Client: The target is the winged helix DNA-binding domain-containing protein, possibly one domain of it.
Target sequence: MPDPGLDPVIHTEARLRVVSALSALGRGDRISFPRLQQLLDMTAGNLSTHLRRLEEADYVTITKTHEGRTPATYVELSDTGRAALDRYTRALRALLGGQL
Starting antibody Fv, each chain numbered sequentially from its first residue: VH: QVQLQETGGGLVQPGGSMKISCVTSGFTLSDSIMSWVRQSPGKGLEWVAEIMNKKYSYTTYYAPSVKGRFTVSRDDSQNMVYLQMNNLRAEDTGIYYCAQEDEDEAYLKYWGQGTTVTVSS VL: DIVLTQTPLTLPVSPGQRATISCRASQSLIIDQQIFLNWYQQKPGQPPKLLVHAVSSLASGVPARFSGSGSGTDFTLTIHPVEPEDFATYYCQQNDPDTATFGGGTKLEIK

Backbone model:
Amino acid sequence: MPDPGLDPVIHTEARLRVVSALSALGRGDRISFPRLQQLLDMTAGNLSTHLRRLEEADYVTITKTHEGRTPATYVELSDTGRAALDRYTRALRALLGGQL
Amino acid sequence: QVQLQETGGGLVQPGGSMKISCVTSGFTLSDSIMSWVRQSPGKGLEWVAEIMNKKYSYTTYYAPSVKGRFTVSRDDSQNMVYLQMNNLRAEDTGIYYCAQEDEDEAYLKYWGQGTTVTVSS
Amino acid sequence: DIVLTQTPLTLPVSPGQRATISCRASQSLIIDQQIFLNWYQQKPGQPPKLLVHAVSSLASGVPARFSGSGSGTDFTLTIHPVEPEDFATYYCQQNDPDTATFGGGTKLEIK
Repeated sequence: MPDPGLDPVIHTEARLRVVSALSALGRGDRISFPRLQQLLDMTAGNLSTHLRRLEEADYVTITKTHEGRTPATYVELSDTGRAALDRYTRALRALLGGQL
Repeated sequence: QVQLQETGGGLVQPGGSMKISCVTSGFTLSDSIMSWVRQSPGKGLEWVAEIMNKKYSYTTYYAPSVKGRFTVSRDDSQNMVYLQMNNLRAEDTGIYYCAQEDEDEAYLKYWGQGTTVTVSS
Repeated sequence: DIVLTQTPLTLPVSPGQRATISCRASQSLIIDQQIFLNWYQQKPGQPPKLLVHAVSSLASGVPARFSGSGSGTDFTLTIHPVEPEDFATYYCQQNDPDTATFGGGTKLEIK
């Protein structure tokens, strides 16, 4: 069976860091945009660009809401994104000969 | 082009009531959070009230100085925002602005020209 | 309520100089690693105009000579160099979950 390769949406340093951080949350857990930004040490513009790309692929869910009058943005890994990261991880292990 | 125009200001006696309006155009009001801000020579700018959009169930917020006396409302189909002011006091005198708040970052992006409310005997 | 104290109340400067306007909050404005602290400019006979949001983000069309900074309780608007059109009154504004408040204003005047 041909190797499908590494998912190009995930196979960038920035987006891999994003999906990996989100995968470390418990299932159904989410993180605020500013906390994710701090965790990854990314600018707001950089993180926003990568989240938009991941959202287009249905790998993340972005929820915009208000807590009282205060706007808040939350991010979580979707079920589709979690499955995609699992496939990416298996493909990467196969590429590296299983030595990892 | 975003436009906001306040109307309905004028002279009113203490203890009286007045309703002022904001006519909107150039944006989808139903998607917008709207605020009232007043300005007086003695107190400068003072946030008065806010009404959230349809997404946030039209929830309202009031400054402590007006809570219980003022009511903010909207009619999205007519592109109107309203401020009903009851039991008016001399300290309510000022220029009343309506403003569009940015939903994601909580700043007042567009402001109207203002309408003057004068509470005096 | 959160009180915002602006200093100075009046700031005389000459065109070409640096103007520094302070806004101090009665308590920290940090909410979940964010600060919703805004700056507005107002000229006589006009409504306020947004200059800066989120402490340091310039609104569209605002010249780079304006900058905002600060954190926690202490915030600054800097204008360098001051241009003739910058003589106006400047207000800071905060948004907490229940209310918003403005500073008392700083009038930038020609020296």

Consultant: Every structure and every binding effect discussed here is computed from models, not measured, so read each outcome as a prediction.

Client: The first candidate is H:Tyr56Gln/L:Asp98Tyr, one edit in CDR-H2 and one in CDR-L3. How does it fare?

Consultant: It is predicted to bind far worse than the starting design, which remains the best design so far. H:Tyr56 lies against the target's strand residues Thr65 and His66 and hydrogen-bonds to His66. Gln is polar but has no aromatic ring, which probably costs contact there. L:Asp98 only grazes the target's Arg69, and a Tyr there gives up a negative charge. The model finds no dependable pose for the pair, and their effects can't be separated.

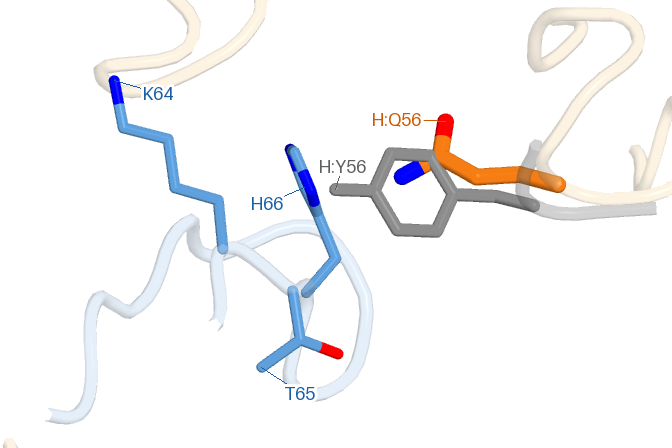
H:Tyr56Gln near the target's Lys64, Thr65 and His66, with the old side chain gray, the new one orange and the target blue. Here and below, any dashes link polar atoms that lie close in one sampled model; only those that persist from model to model count as bonds in the text.

Client: Next, H:Glu50Arg in CDR-H2, on its own?

Consultant: Predicted affinity falls sharply, and the best design so far is unchanged. H:Glu50 forms a salt bridge with the target's Arg69, a loop residue. Arg reverses the charge, so the likely reason is that attraction becomes repulsion between two positive side chains. No trustworthy pose comes out of the model.

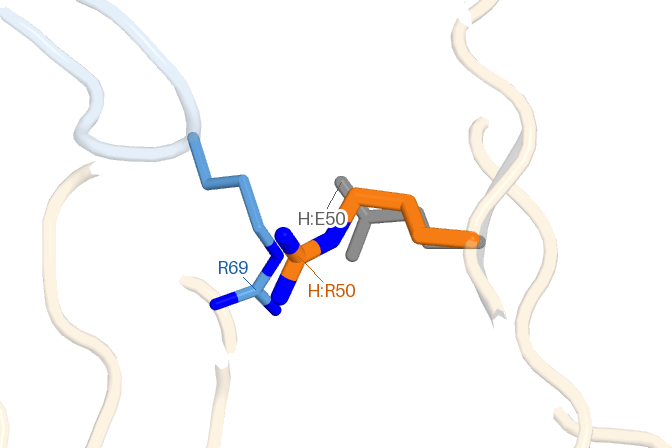
H:Glu50Arg beside the target's Arg69.

Client: What about L:Asp32Glu/L:Pro97Phe, in CDR-L1 and CDR-L3?

Consultant: This candidate is computed to be strongly unfavorable, so the starting design still leads. L:Asp32 hydrogen-bonds to the target's Ser32, and L:Pro97 shares a backbone-to-backbone hydrogen bond with Arg69. Glu keeps the acid but is longer; Phe is much bulkier than Pro. Either change could disturb a close fit, and with no reliable pose the model can't say which matters more.

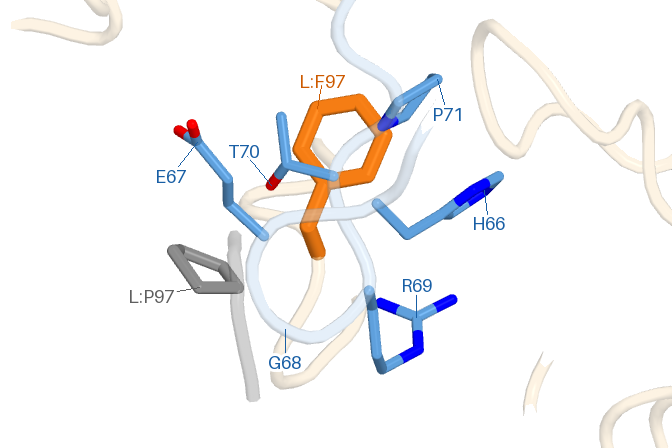
L:Pro97Phe near the target's Arg69, with neighbors from His66 to Pro71.

Client: And L:Asp32Val/L:Asp98Pro?

Consultant: Much worse again, by prediction; nothing is carried forward. Val can't make the hydrogen bond that L:Asp32 gives the target's Ser32, and that loss is a plausible contributor. L:Asp98 has only a marginal contact with Arg69, but changing it to Pro also removes an acid. The interface isn't modelled with confidence, and the two edits remain entangled.

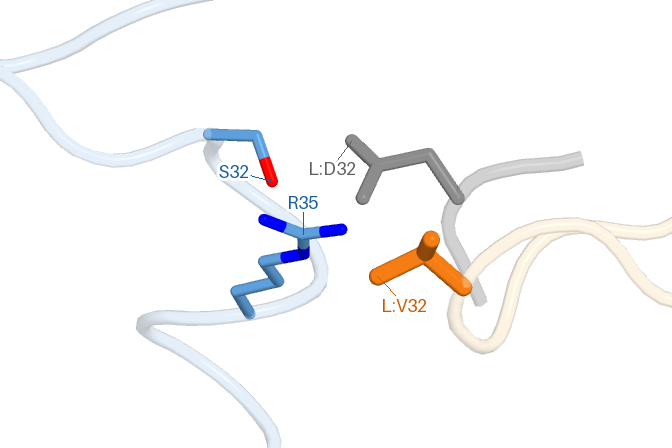
L:Asp32Val near the target's Ser32 and Arg35.

Client: Moving to CDR-H3, how does H:Glu105Met/H:Ala106Arg do?

Consultant: Predicted affinity drops by a large margin, leaving the best design so far as it was. H:Ala106 is a small side chain resting on the target's Pro71, while H:Glu105 touches that proline only lightly. Together the edits remove a negative charge and add a positive one near a target surface that already carries Arg69, which may be the problem. The pose is too uncertain to divide the blame.

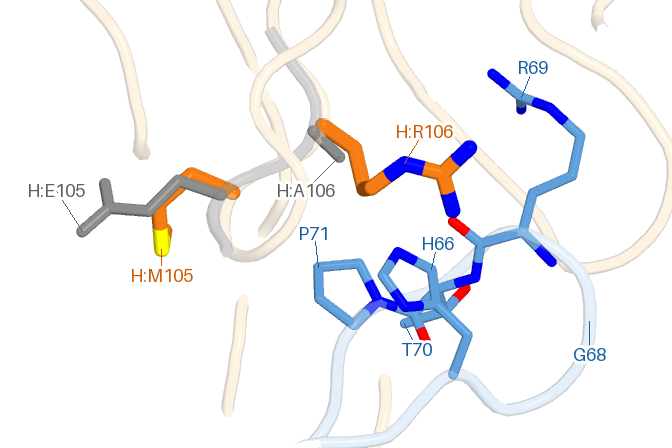
H:Glu105Met and H:Ala106Arg near the target's Arg69 and Pro71, with His66, Gly68 and Thr70 also drawn.

Client: Now a single edit in CDR-L1, L:Phe36Asn?

Consultant: It is predicted to bind far worse, and L:Phe36 is kept. That Phe sits against the target's Thr70 and Pro71. Asn is smaller and polar, so it probably can't replace the nonpolar contact. Here the edit stands alone, so the predicted loss belongs to this position, though the model offers no firm pose to show how.

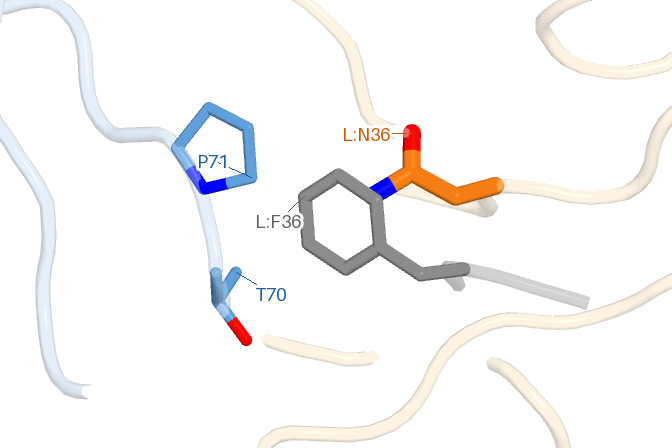
L:Phe36Asn beside the target's Thr70 and Pro71.

Client: H:Lys55Trp/L:Thr99Asp is next. What happens?

Consultant: The pair is computed to be highly unfavorable; the best design so far stands. The side chain of H:Lys55 hydrogen-bonds to the backbone of the target's Lys64, and the backbone of L:Thr99 hydrogen-bonds to Arg69. Trp is far larger than Lys and lacks its charge, a possible cause of the loss. An acid near Arg69 might look attractive, but it doesn't rescue this combination, and no confident arrangement emerges.

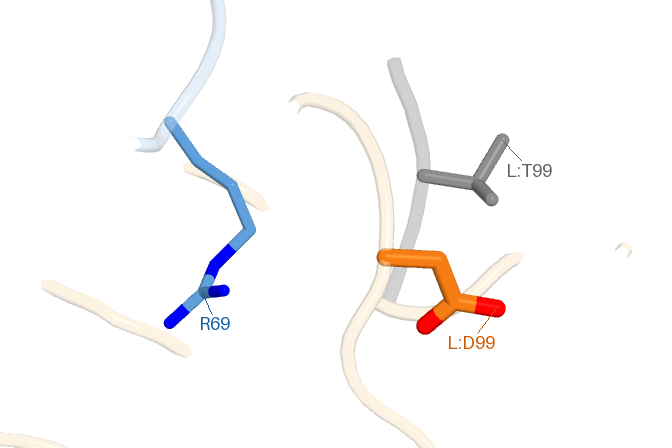
L:Thr99Asp beside the target's Arg69.

Client: In CDR-L3, what does L:Pro97Ala/L:Ala100Tyr do?

Consultant: Predicted affinity falls steeply, and neither edit is kept. L:Pro97 bonds to Arg69 through its backbone, which Ala also has, but Ala is less rigid than Pro. L:Ala100 makes only slight contact with Arg69, and Tyr is much larger. Lost rigidity or added bulk could each be responsible; the model doesn't resolve a pose that would decide it.

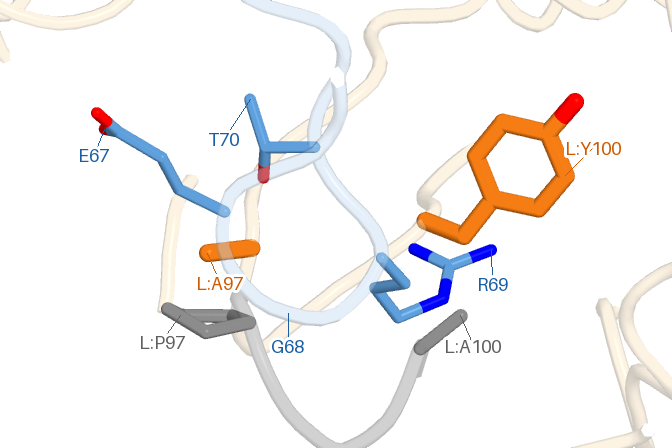
L:Pro97Ala and L:Ala100Tyr near the target's Arg69, with Glu67, Gly68 and Thr70.

Client: And H:Ala106Leu/L:Ala100Tyr?

Consultant: Far worse, according to the prediction, so the starting design holds its place. Leu is nonpolar, which in principle suits the target's Pro71, but it is bulkier than H:Ala106. The Tyr at L:100 adds bulk as well. Crowding is a reasonable guess, but the edits come together and their placement is unclear.

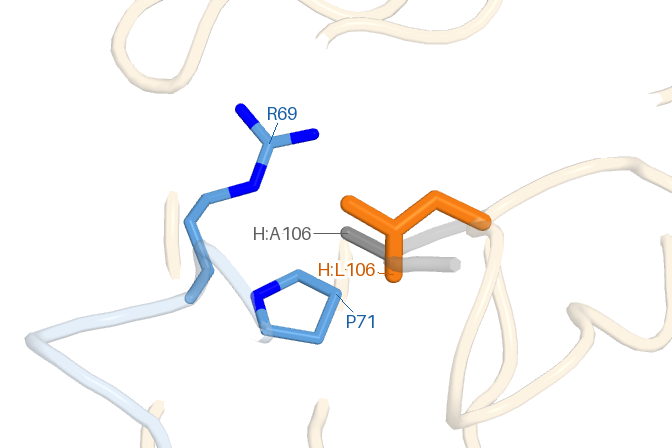
H:Ala106Leu near the target's Arg69 and Pro71.

Client: Further along CDR-H3, consider H:Leu108Phe alone.

Consultant: This one is predicted to bind better, and it becomes the best design so far, with H:Phe108 carried forward. The contacts don't explain why: neither Leu nor Phe has a steady contact with the target, and L:Ile31 even loses its contact with Thr70. An indirect effect within the antibody is possible, but the model doesn't show one.

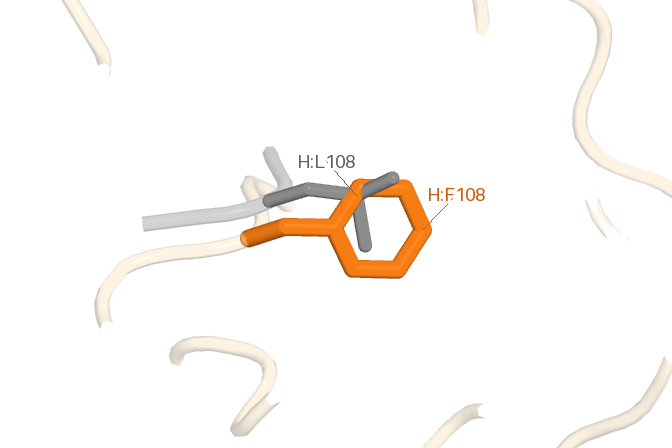
H:Leu108Phe, with no target residue close enough to be drawn.

Client: On that background, how does L:Phe36His compare?

Consultant: It is predicted to bind worse, a plain loss rather than a drastic one, so L:Phe36 stays. His still touches the target's Thr70 and Pro71 and even gains a hydrogen bond to the backbone of Pro71. L:Gln33 also picks up contact with Arg35, while the backbone hydrogen bond from L:Asp96 to Arg69 disappears. The likely lesson is that a smaller, more polar ring suits this nonpolar contact less well, even with an extra hydrogen bond.

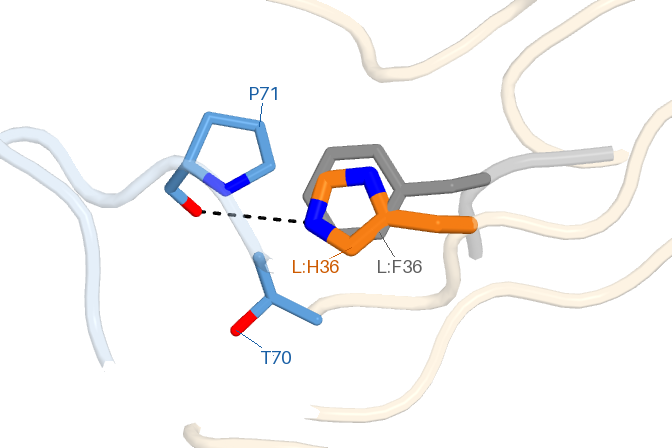
L:Phe36His beside the target's Thr70 and Pro71.

Client: What of H:Glu103His/L:Phe36Met?

Consultant: Computed to be strongly unfavorable, it leaves the best design so far untouched. H:Glu103 hydrogen-bonds to the target's His66 through its backbone, and His would replace an acid close to the basic Lys64. Met is nonpolar like Phe but not aromatic. Losing the negative charge may hurt, but the result can't be assigned to either edit, and the pose is unreliable.

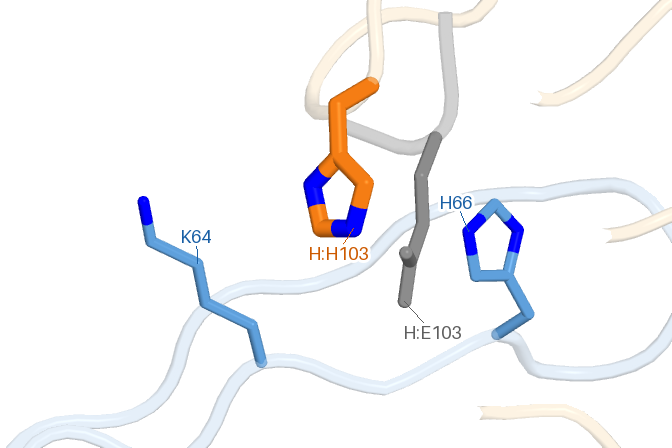
H:Glu103His near the target's Lys64 and His66.

Client: And the single edit L:Asp96Ser in CDR-L3?

Consultant: Predicted affinity is essentially unchanged, so the edit isn't carried forward. L:Asp96 reaches the target's Arg69 with a hydrogen bond from its backbone, and Ser makes the same one. That suggests the side chain at this position matters little.

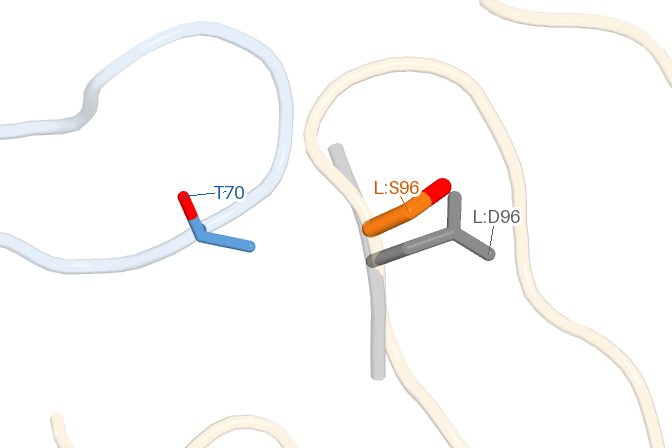
L:Asp96Ser, with the target's Thr70 drawn.

Client: Then H:Ile33Leu/L:Phe36Ser, in CDR-H1 and CDR-L1?

Consultant: The candidate is predicted to bind worse, and the best design so far keeps both original residues. H:33 brushes the target's His66 before and after. Ser, small and polar, loses the contact that L:Phe36 makes with Thr70 and Pro71. L:Gln33 gains contact with Thr70 but gives up its hydrogen bond to Gln38, L:Gln34 leaves Pro34, and H:Tyr56 loses a hydrogen bond to the backbone of Lys64. The missing aromatic ring is the likelier cause, though the pairing leaves some doubt.

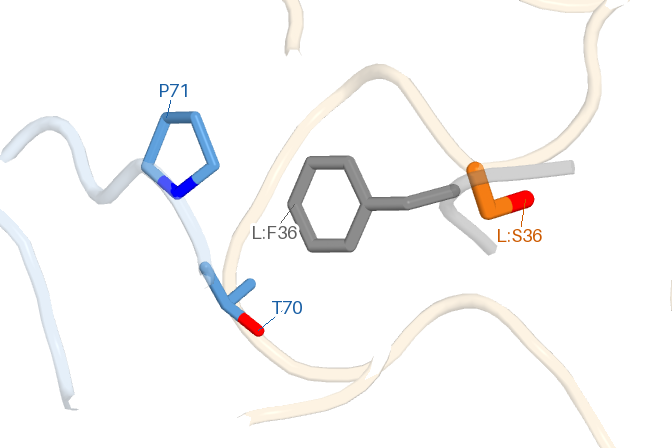
L:Phe36Ser beside the target's Thr70 and Pro71.

Client: Back in CDR-H2, what about H:Met52Thr?

Consultant: Predicted affinity falls heavily, and H:Met52 is retained. Met lies against the target's His66. Thr is shorter and more polar, so it probably covers that histidine poorly. This is a lone edit, so the position itself clearly matters to the prediction, even without a dependable pose.

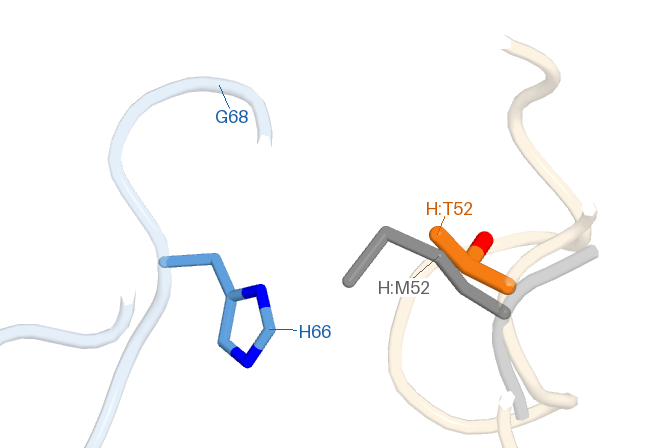
H:Met52Thr near the target's His66 and Gly68.

Client: How about H:Glu101Phe/L:Gln33Leu?

Consultant: The pair is computed to be favorable, and both edits join the best design so far. There is a price: H:Glu101 had a salt bridge with the target's Arg69, and Phe only skims that residue. H:Tyr56 loses hydrogen bonds to His66 and the Lys64 backbone, and H:Asp104 loses its salt bridge with Lys64. In return, L:Leu33 swaps one hydrogen bond to Gln38 for contact with Pro34, Arg35 and Gln38 on a helix. That broader nonpolar contact may account for the gain, but the edits aren't tested apart.

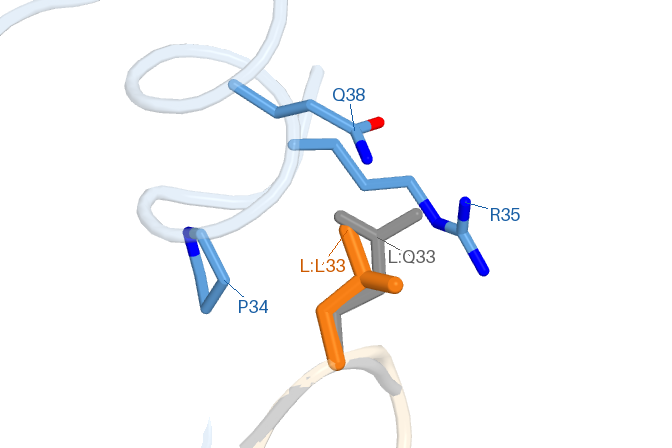
L:Gln33Leu against the target's Pro34, Arg35 and Gln38.

Client: Now H:Phe108Leu/L:Ala100Gly, which puts the starting residue back at H:108?

Consultant: It is predicted to bind much worse, so H:Phe108 and L:Ala100 both stay. Each has only a faint contact with the target's Arg69, so direct contacts explain little. Gly is more flexible than Ala, which might loosen CDR-L3. The drop agrees with the earlier gain from Phe at H:108, but doesn't prove that this reversal causes it.

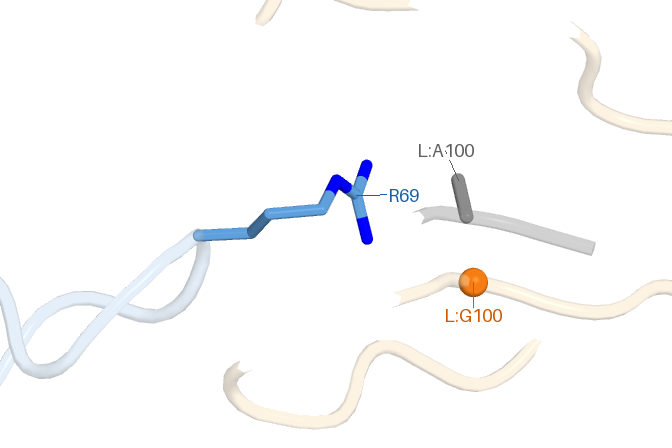
L:Ala100Gly near the target's Arg69.

Client: And H:Met52Phe?

Consultant: Predicted affinity rises, and the edit is adopted. H:Met52 touches the target's His66; Phe touches both His66 and Arg69, and H:Tyr56 regains its hydrogen bond to His66. A larger aromatic side chain probably covers this patch better, which fits the heavy predicted loss with the smaller Thr.

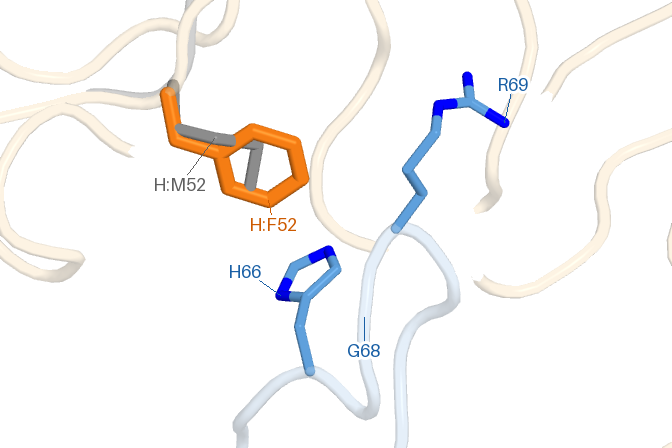
H:Met52Phe near the target's His66, Gly68 and Arg69.

Client: Where does that leave the design?

Consultant: The overall best carries H:Leu108Phe, H:Glu101Phe, L:Gln33Leu and H:Met52Phe. It is predicted to bind far better than the start, with moderate confidence in its modelled interface.
Final sequence: VH: QVQLQETGGGLVQPGGSMKISCVTSGFTLSDSIMSWVRQSPGKGLEWVAEIFNKKYSYTTYYAPSVKGRFTVSRDDSQNMVYLQMNNLRAEDTGIYYCAQFDEDEAYFKYWGQGTTVTVSS VL: DIVLTQTPLTLPVSPGQRATISCRASQSLIIDLQIFLNWYQQKPGQPPKLLVHAVSSLASGVPARFSGSGSGTDFTLTIHPVEPEDFATYYCQQNDPDTATFGGGTKLEIK

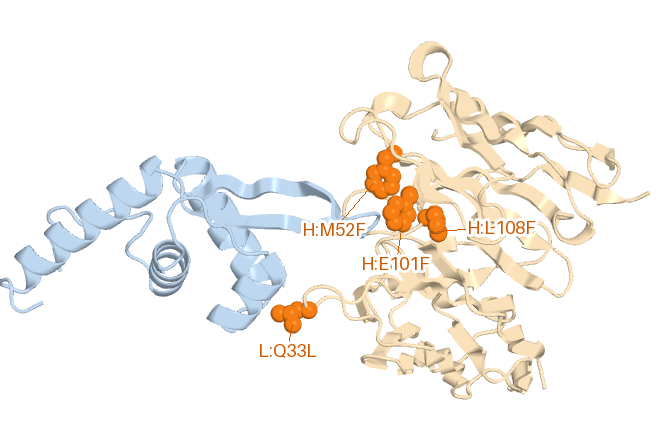
The whole final complex, with the target pale blue, the binder pale orange and the side chains that differ from the start as orange spheres.

Client: So what does this target want from a binder?

Consultant: The predictions favor an acid at H:50 to pair with the target's Arg69; reversing that charge is heavily penalized. At H:52 they favor a large nonpolar side chain over His66, with Phe ahead of Met and Thr far behind. At L:36 they favor Phe against Thr70 and Pro71: Asn and His each lose on their own, while Ser and Met lose in pairs.

Leu at L:33 looks suited to the helix residues Pro34, Arg35 and Gln38, but its gain came together with H:Glu101Phe. Phe at H:108 helps for reasons the contacts don't reveal. The side chain at L:96 seems free to vary, at least to Ser, since the backbone makes the contact.

More tentatively, keep H:Tyr56, H:Lys55, H:Glu103, H:Ala106, L:Asp32, L:Pro97, L:Thr99 and L:Ala100. Every candidate changing them is predicted to do far worse, but always with a second edit. Above all, avoid placing positive charge against Arg69 or trading the nonpolar contacts at H:52 and L:36 for small polar side chains.